# Minibinder design against an actinomycete PPM-type phosphatase domain

## Sequences

Target, a PPM-type phosphatase domain-containing protein from Actinomycetes: MRPATRSATASHIGLVYDHNEDCAYTGRRLFAIADGVGGEAAGEVASALAIEAVRAADTRTPRLDALVADASRRLAAAVDAEPAHAGMATTLTVLAPERDAVRLAHLGDSRAYRLRDAELTQLTRDDTFVQQLVESGHLAAADIPRHPHRSVVTRVLDGRPVPAWHARLPATPGDRYLLCSDGLSDAASADDIADVLRDEPSPRRAADRLIELALAGGGPDNVTVVVVDLEPVRRWPWHR

Starting binder, a minibinder of 80 residues: MTKKELLEYVELVVFLLENVYGIDVKKDGDGYVLASKDNDKEKVKDAAENIKRILKVNNRPLKATATEDGFTFKVEEKED

Computed backbone of the complex, before any changes:
């Protein structure tokens, strides 16, 4: 029997910018976040188009590779139709729960986390310059917050074919997943995020508290979260 | 922009050239000179296009330029 999910999303423009370029999706089988980027270009158009591809792929058997390719085509087509959109881009992180696993597709510096047995684990790798420096031994991970290029993304969805990172990870009922834009992870420590996720059994309350946490951290960017609980399997003792 | 800030952007570009695009980098006095062992102009032009895209997506006030011969690569502040 396939476990059910409970989910909630929350989004806030933050305290610095005058519009929100983040977009999120919660559906039957897919959950996603997209963080629009691209300076003078329309990042909000890019994130919305990526989420439209997620919505279109939310079928009985979602195909995450086809989804990412479709999102790329939608962005390319939008630039062809409106050249003022040239340069628009977005991150994309997609979670697809299954019977005994979750599938992920990821591009950019949004993140997916899992809470299991009170332990928060980051599941995605940031597609950032500083992450590459750390992995190559040119920067200590502790020095990332002070690096002048800490926010530089090196892989995004921008209309060109780009390979996303894919994974299929074991999952169990009772697991909690968080998708977030960097407005959360830049404004709050992993420990504070974990505390909220442990302390708030409702996905709705957890999502709202995570927004409050990011705003208390200065609200430096648009902030968007999606919280997804894999529900425990319940035996039907009888019927009413 | 300060000279320190410009050098930090040069670090970003050099890292991408060496570790993502596989282009050998040599420095030359007040800048740096790229040398590709296989003398592949298309590889250097592709790297320059991708670095320009990364800088644009990330709203950086810099431009990256490859020379016509494909062996020199420089990052400099955009002119207003």

Structures, contacts and binding effects on this page are all computed, not measured, and only experiments could confirm them.

## The site

PPM-type phosphatases are metal-dependent enzymes that remove phosphate from serine and threonine. The binder lies across a surface of this domain made of three parts. One is a target helix carrying F129, Q132, L133 and S136. The second is a loop running from P148 through H149 and V152 to V153, with D158 and R160 further along the chain. The third is a small patch formed by V37, G38 and A89.

Two binder helices cover this surface. In the starting design, helix 1 places L12 and F15 against F129, with Y9 beside H149 and E8 beside P148. The backbone of E8 also hydrogen-bonds to H149. Helix 2 sets V57 against V37 and A89, while the side chain of N58 rests on V152 and hydrogen-bonds to the backbone of V153. R53 lies against target R160, a pairing of like charges, and R60 touches V152.

Each design below is compared with the running best, the best design up to that point.

## Helix 1 and the H149 loop

The first design combines three substitutions, E8K, L12F and N58Q. E8 touches P148 and hydrogen-bonds through its backbone to H149. L12 sits among F129, H149 and V152, and N58 holds V152 and the backbone of V153. The combination is a poorer predicted binder, so the starting design remains the running best. The new side chains have no reliably modelled position, so the contacts cannot say which substitution is responsible. One possibility is that lengthening N58 to glutamine disturbs its hydrogen bond to V153.

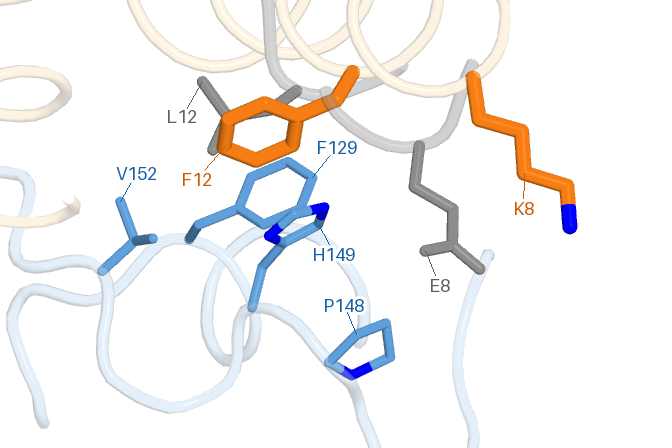
Close-up of E8K and L12F, with the old side chains gray, the new ones orange and target residues F129, P148, H149 and V152 blue. Here and below, any dashes link polar atoms that lie close in one sampled model; a bond that most other predictions lack is treated as absent in the text.

The next design has one substitution, Y9H. Y9 lies on helix 1, where its ring rests against target H149. Predicted binding is stronger, and Y9H is carried forward. H9 still rests against H149, and F15 now also reaches H138. Histidine's smaller ring may simply fit better beside H149 than tyrosine's.

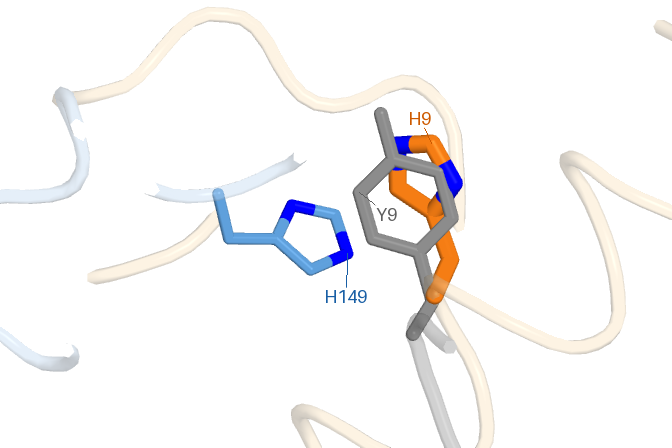
Close-up of Y9H beside target residue H149.

## The end of helix 1, near Q132 and H138

N19I changes a residue near the end of helix 1. In the running best, N19 makes only slight contact with H138. The substitution is predicted to stabilize the complex, and the design becomes the running best. I19 settles against Q132 and S136, and its neighbor V20 also meets Q132. There is a cost elsewhere, as H9 loses its close contact with H149 and R60 loses a hydrogen bond to the same residue. The likely gain is that a greasy side chain covers this part of the target helix better than a polar one.

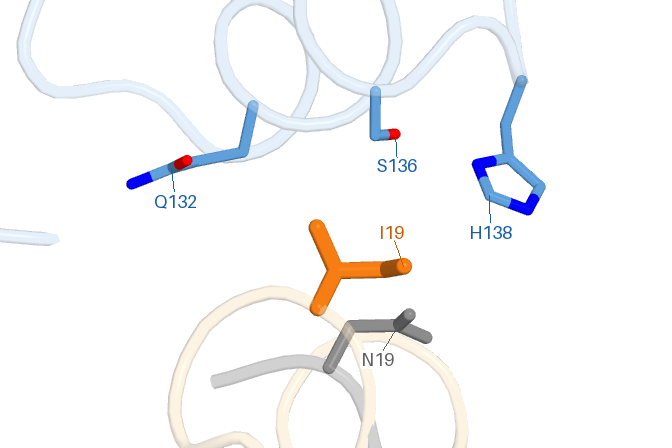
Close-up of N19I with target residues Q132, S136 and H138.

V20E tests the adjacent position, where V20 lies against Q132. Here the predicted loss of binding is large, and V20 is kept. E20 has little more than a glancing contact with Q132. Putting a charge where a nonpolar side chain was partly buried is a plausible cause, though the loss of one contact seems small beside the size of the effect.

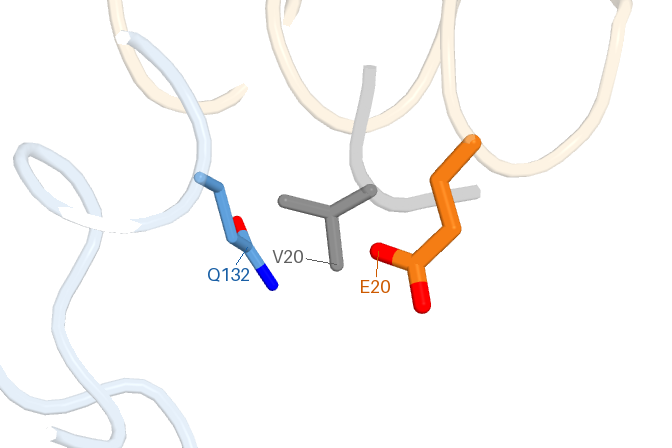
Close-up of V20E with target residue Q132.

## Helix 2 across G38, A89 and V152

Three substitutions come together in the next design, V57L, N58L and R60I. V57 touches A89 and shares a backbone-to-backbone hydrogen bond with G38. N58 contacts V152 and hydrogen-bonds to the backbone of V153, while R60 lies loosely near P148, H149, S151 and V152. The complex is predicted to be strongly destabilized, and the running best is unchanged. None of the three new side chains is placed with confidence. Leucine cannot make the side-chain hydrogen bond that N58 makes, which may contribute, but the three effects cannot be separated.

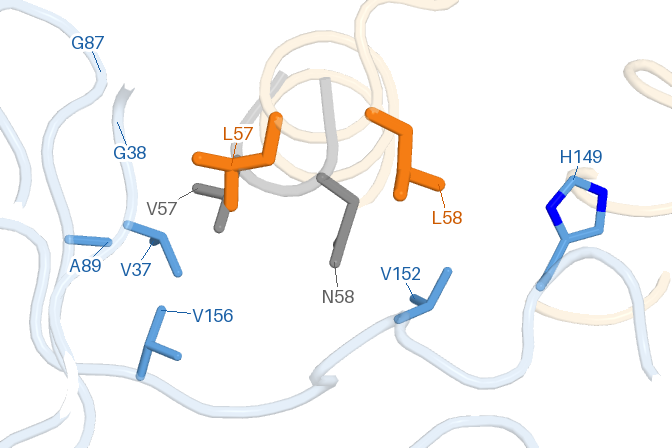
Close-up of V57L and N58L with target residues V37, G38, G87, A89, H149, V152 and V156.

Another design joins H9Y, D38S and V57I. H9 has only light contact with H149 in the running best, and D38, in a binder loop, has no steady contact with the target. V57 has the A89 contact and the backbone bond to G38 described above. Taken together, the substitutions are predicted to diminish binding severely, and they are not kept. Y9 touches H149 as lightly as H9 did, and S38 remains clear of the target. I57 reaches both A89 and V156, but the backbone bond to G38 is gone. That loss may matter, yet the contacts do not account for so large a drop.

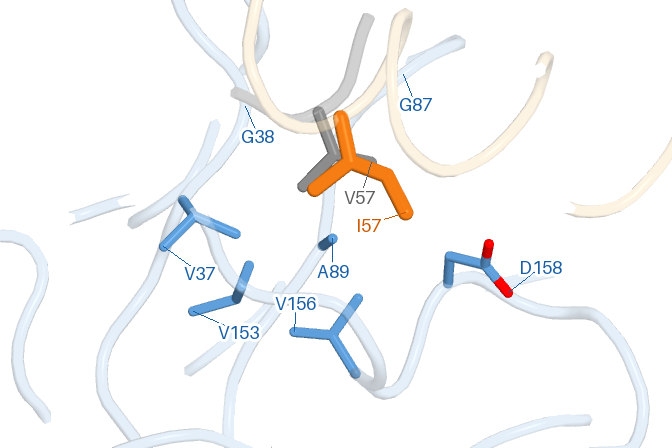
Close-up of V57I with target residues V37, G38, G87, A89, V153, V156 and D158.

R53Q, N58L and R60T form the next combination. R53 makes a salt bridge with D158 and lies along R160 despite the like charge. N58 has its contacts with V152 and V153, and R60 its loose ones around H149. This is a far poorer predicted binder, and the running best stands. The new side chains again lack a dependable modelled position. Uncharged glutamine cannot form a salt bridge with D158, and leucine cannot replace N58's hydrogen bond, so either loss could contribute.

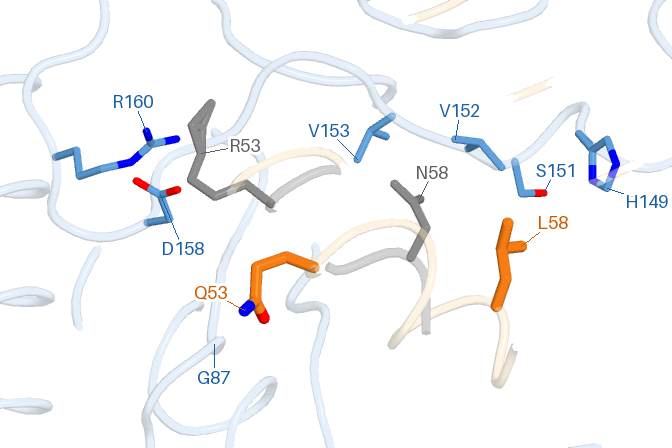
Close-up of R53Q and N58L with target residues G87, H149, S151, V152, V153, D158 and R160.

## The F129 contact and the edge at P148

L12M and D28L are introduced together. L12 touches F129 and H149 from helix 1, while D28, in the binder's first strand, has no steady contact with the target. Predicted binding is stronger, and both substitutions are carried forward. M12 keeps F129 and H149 and adds V152. H9 is again close against H149, F15 gains Q132, and L28 stays away from the target. Methionine's longer nonpolar side chain may explain the added reach, but the share owed to D28L is unknown.

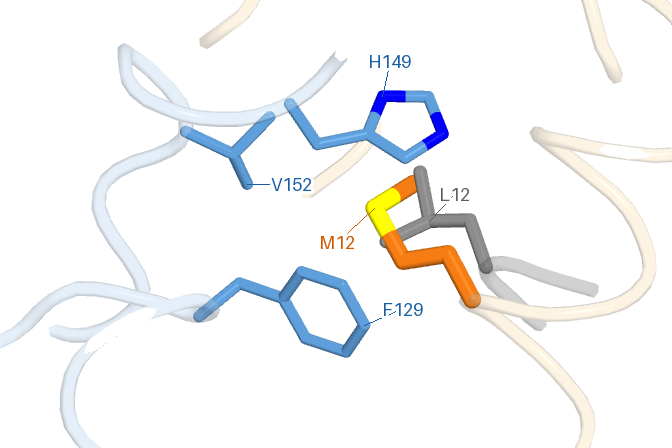
Close-up of L12M with target residues F129, H149 and V152.

E8Q and T67I make up the following design. E8 rests on P148, and its backbone hydrogen-bonds to H149. T67 is in a loop with no steady target contact. Predicted binding is essentially level with the running best, which is retained. Q8 keeps both of E8's contacts, I67 remains off the target, and N59 picks up a contact with G39. Since the bond to H149 comes from the backbone, it need not depend on the charge at position 8.

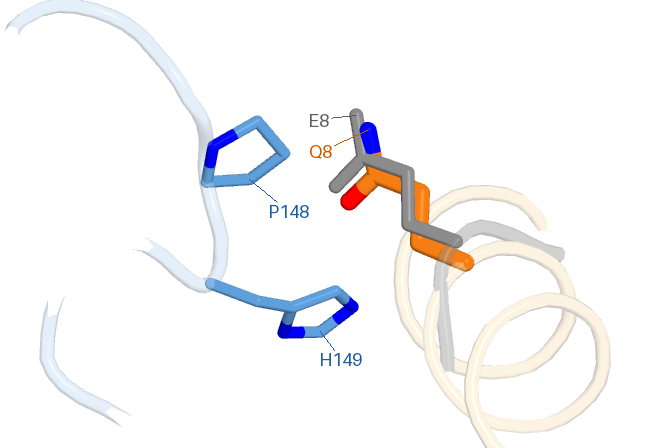
Close-up of E8Q with target residues P148 and H149.

## Single positions on helix 2, and a remote loop

V57A is tested alone. In the current running best, V57 lies against A89 and V156. The substitution is predicted to weaken binding, and V57 stays. A57 has a backbone hydrogen bond with G38 but no longer makes the side-chain contacts with A89 and V156. Alanine is probably too small to fill the space that valine occupies.

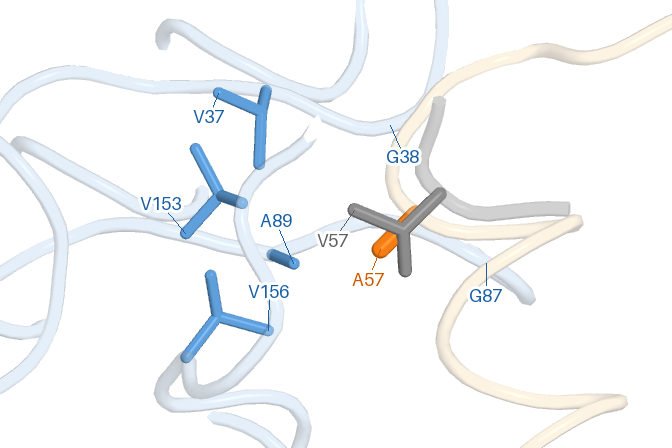
Close-up of V57A with target residues V37, G38, G87, A89, V153 and V156.

N58Y is also tested alone, replacing the side chain that touches V152 and hydrogen-bonds to the backbone of V153. It is predicted to destabilize the complex strongly, and N58 is kept. The position of Y58 is not modelled reliably. Tyrosine is much larger than asparagine, so crowding at this close contact is a reasonable guess.

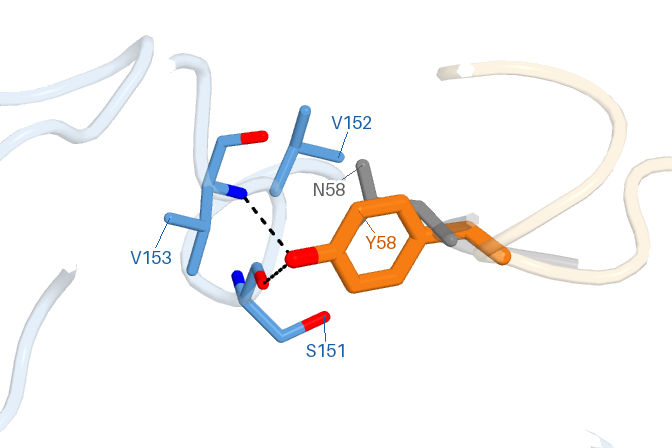
Close-up of N58Y with target residues S151, V152 and V153.

D69N alters a loop residue with no steady contact with the target. It leaves predicted binding about where it was, and the running best does not change. N69 has no steady contact either, which fits a position outside the interface.

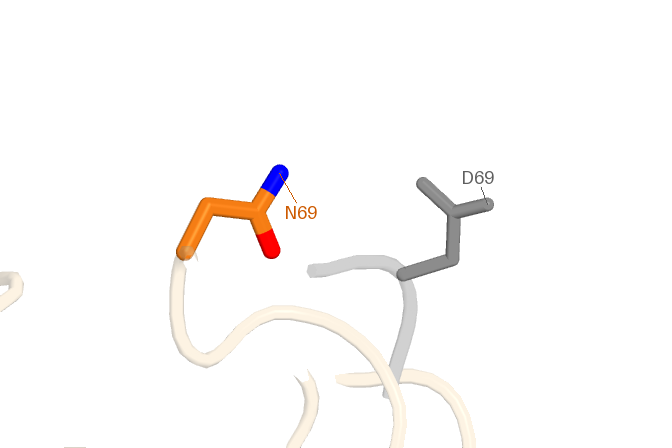
D69N, with the old binder laid onto the new pose and no target residue close enough to be drawn.

E8Q now appears without T67I, against the same P148 and H149 contacts. The design is on a par with the running best, which again stays in place. The backbone bond from position 8 to H149 persists, the side chain's contact with P148 fades, and N59 meets G39. Removing the negative charge seems to matter little here.

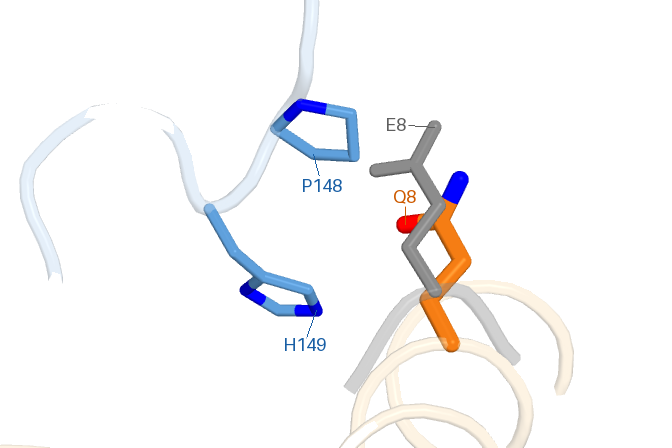
Close-up of E8Q, as a single substitution, with target residues P148 and H149.

## Both helices together

F15Q, I19L and N58K change both helices at once. F15 is surrounded by F129, Q132, L133, S136 and H138. I19 makes light contact with S136 and H138, and N58 bridges V152 and the backbone of V153. Predicted binding is far weaker, and none of the three is kept. Q15 retains only F129 and L133, and L19 rests on H138. K58 hydrogen-bonds to the backbone of S151 in place of its former partners, and V57 loses A89. N50 gains a hydrogen bond to R160, which evidently does not compensate. Exchanging an aromatic ring for a polar side chain beside F129 is a likely contributor, though the design does not isolate it.

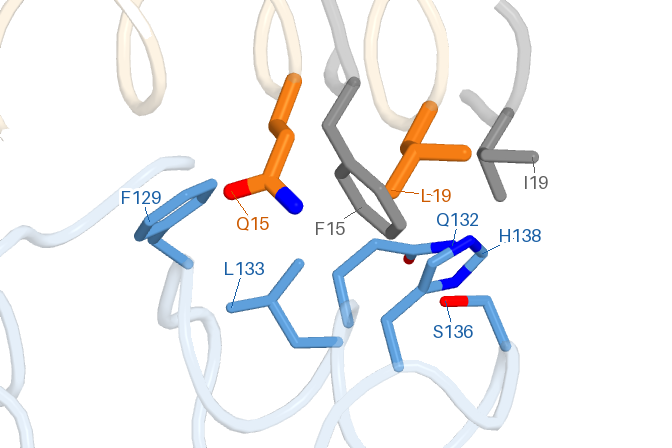
Close-up of F15Q and I19L with target residues F129, Q132, L133, S136 and H138.

The next design carries E8Q, D46E and L55F. E8 has its usual contacts with P148 and H149, whereas D46 and L55, both on helix 2, have no steady contact with the target. The combination is a better predicted binder and becomes the running best. Q8 keeps both contacts, E46 and F55 stay off the target, and I19 now rests on H138. Because E8Q alone makes little difference, the gain probably involves D46E, L55F or the combination. The contacts do not show how.

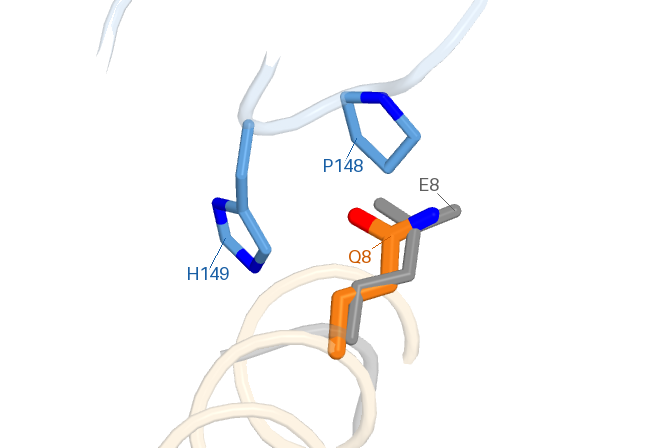
Close-up of E8Q, from the design with D46E and L55F, with target residues P148 and H149.

R53K and V57I return to helix 2. R53 touches D158 and R160 and makes a salt bridge with D158, while V57 sits against A89 and V156. Together they are predicted to diminish binding, so the running best is unchanged. K53 keeps the salt bridge but loses the broader contact with D158 and R160. I57 keeps V156 and loses A89, and the salt bridge between E49 and R160 disappears. Lysine's positive charge alone may not replace the wider contact arginine makes, but V57I could be equally at fault.

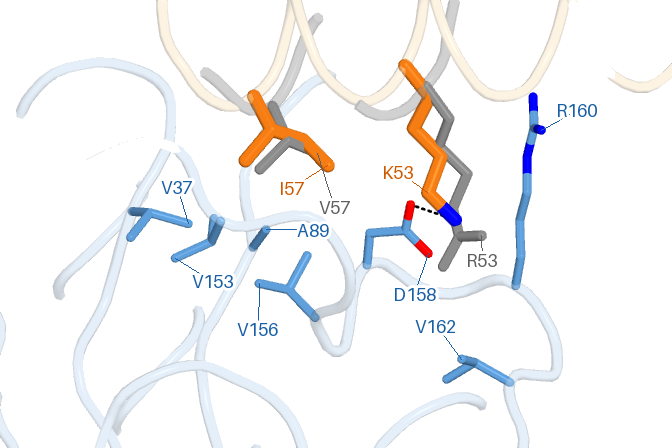
Close-up of R53K and V57I with target residues V37, A89, V153, V156, D158, R160 and V162.

## The final design

The design with E8Q, D46E and L55F is the overall best. It also carries Y9H, N19I, L12M and D28L, and its predicted binding is far stronger than that of the starting design.

Final binder: MTKKELLQHVEMVVFLLEIVYGIDVKKLGDGYVLASKDNDKEKVKEAAENIKRIFKVNNRPLKATATEDGFTFKVEEKED

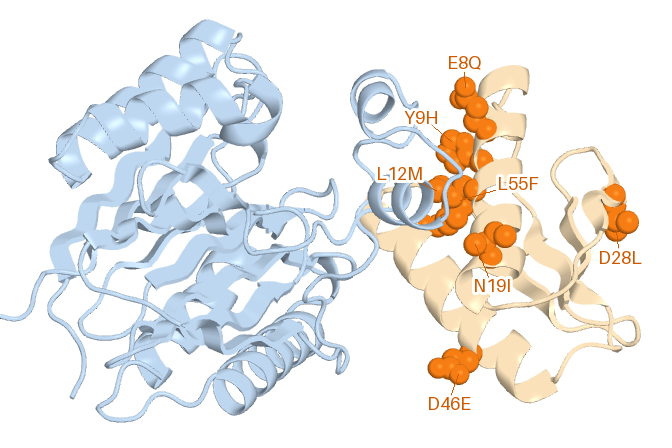
The whole final complex, with the target pale blue, the binder pale orange and the side chains that differ from the start shown as orange spheres.

## What this target wants from a binder

The predictions favor a nonpolar face on helix 1. Around F129, methionine at position 12 and phenylalanine at 15 suit the site, although M12 was gained alongside D28L and F15 was challenged only within a combination. Near Q132 and H138, isoleucine at 19 is favored over asparagine, and a charge at 20 is strongly disfavored. Beside H149, histidine at 9 is favored over tyrosine. Position 8 accepts glutamate or glutamine about equally, while lysine there is unresolved.

On helix 2, position 57 calls for a compact nonpolar side chain. Alanine is predicted to be too little, and leucine and isoleucine appear only in losing combinations. Position 58 favors asparagine, whose side chain both touches V152 and bonds to the backbone of V153. Tyrosine is strongly disfavored there, and glutamine, leucine and lysine fare poorly in company with other changes. Arginine at 53 suits D158 and R160, and E49 offers R160 an opposite charge, though the evidence against replacing R53 also comes from combinations.

Positions away from the target deserve attention too. D69N changes little, yet the design with D46E and L55F improves without either residue touching the target. What the predictions advise against is putting charge or polarity into the nonpolar face of helix 1, or bulk at position 58.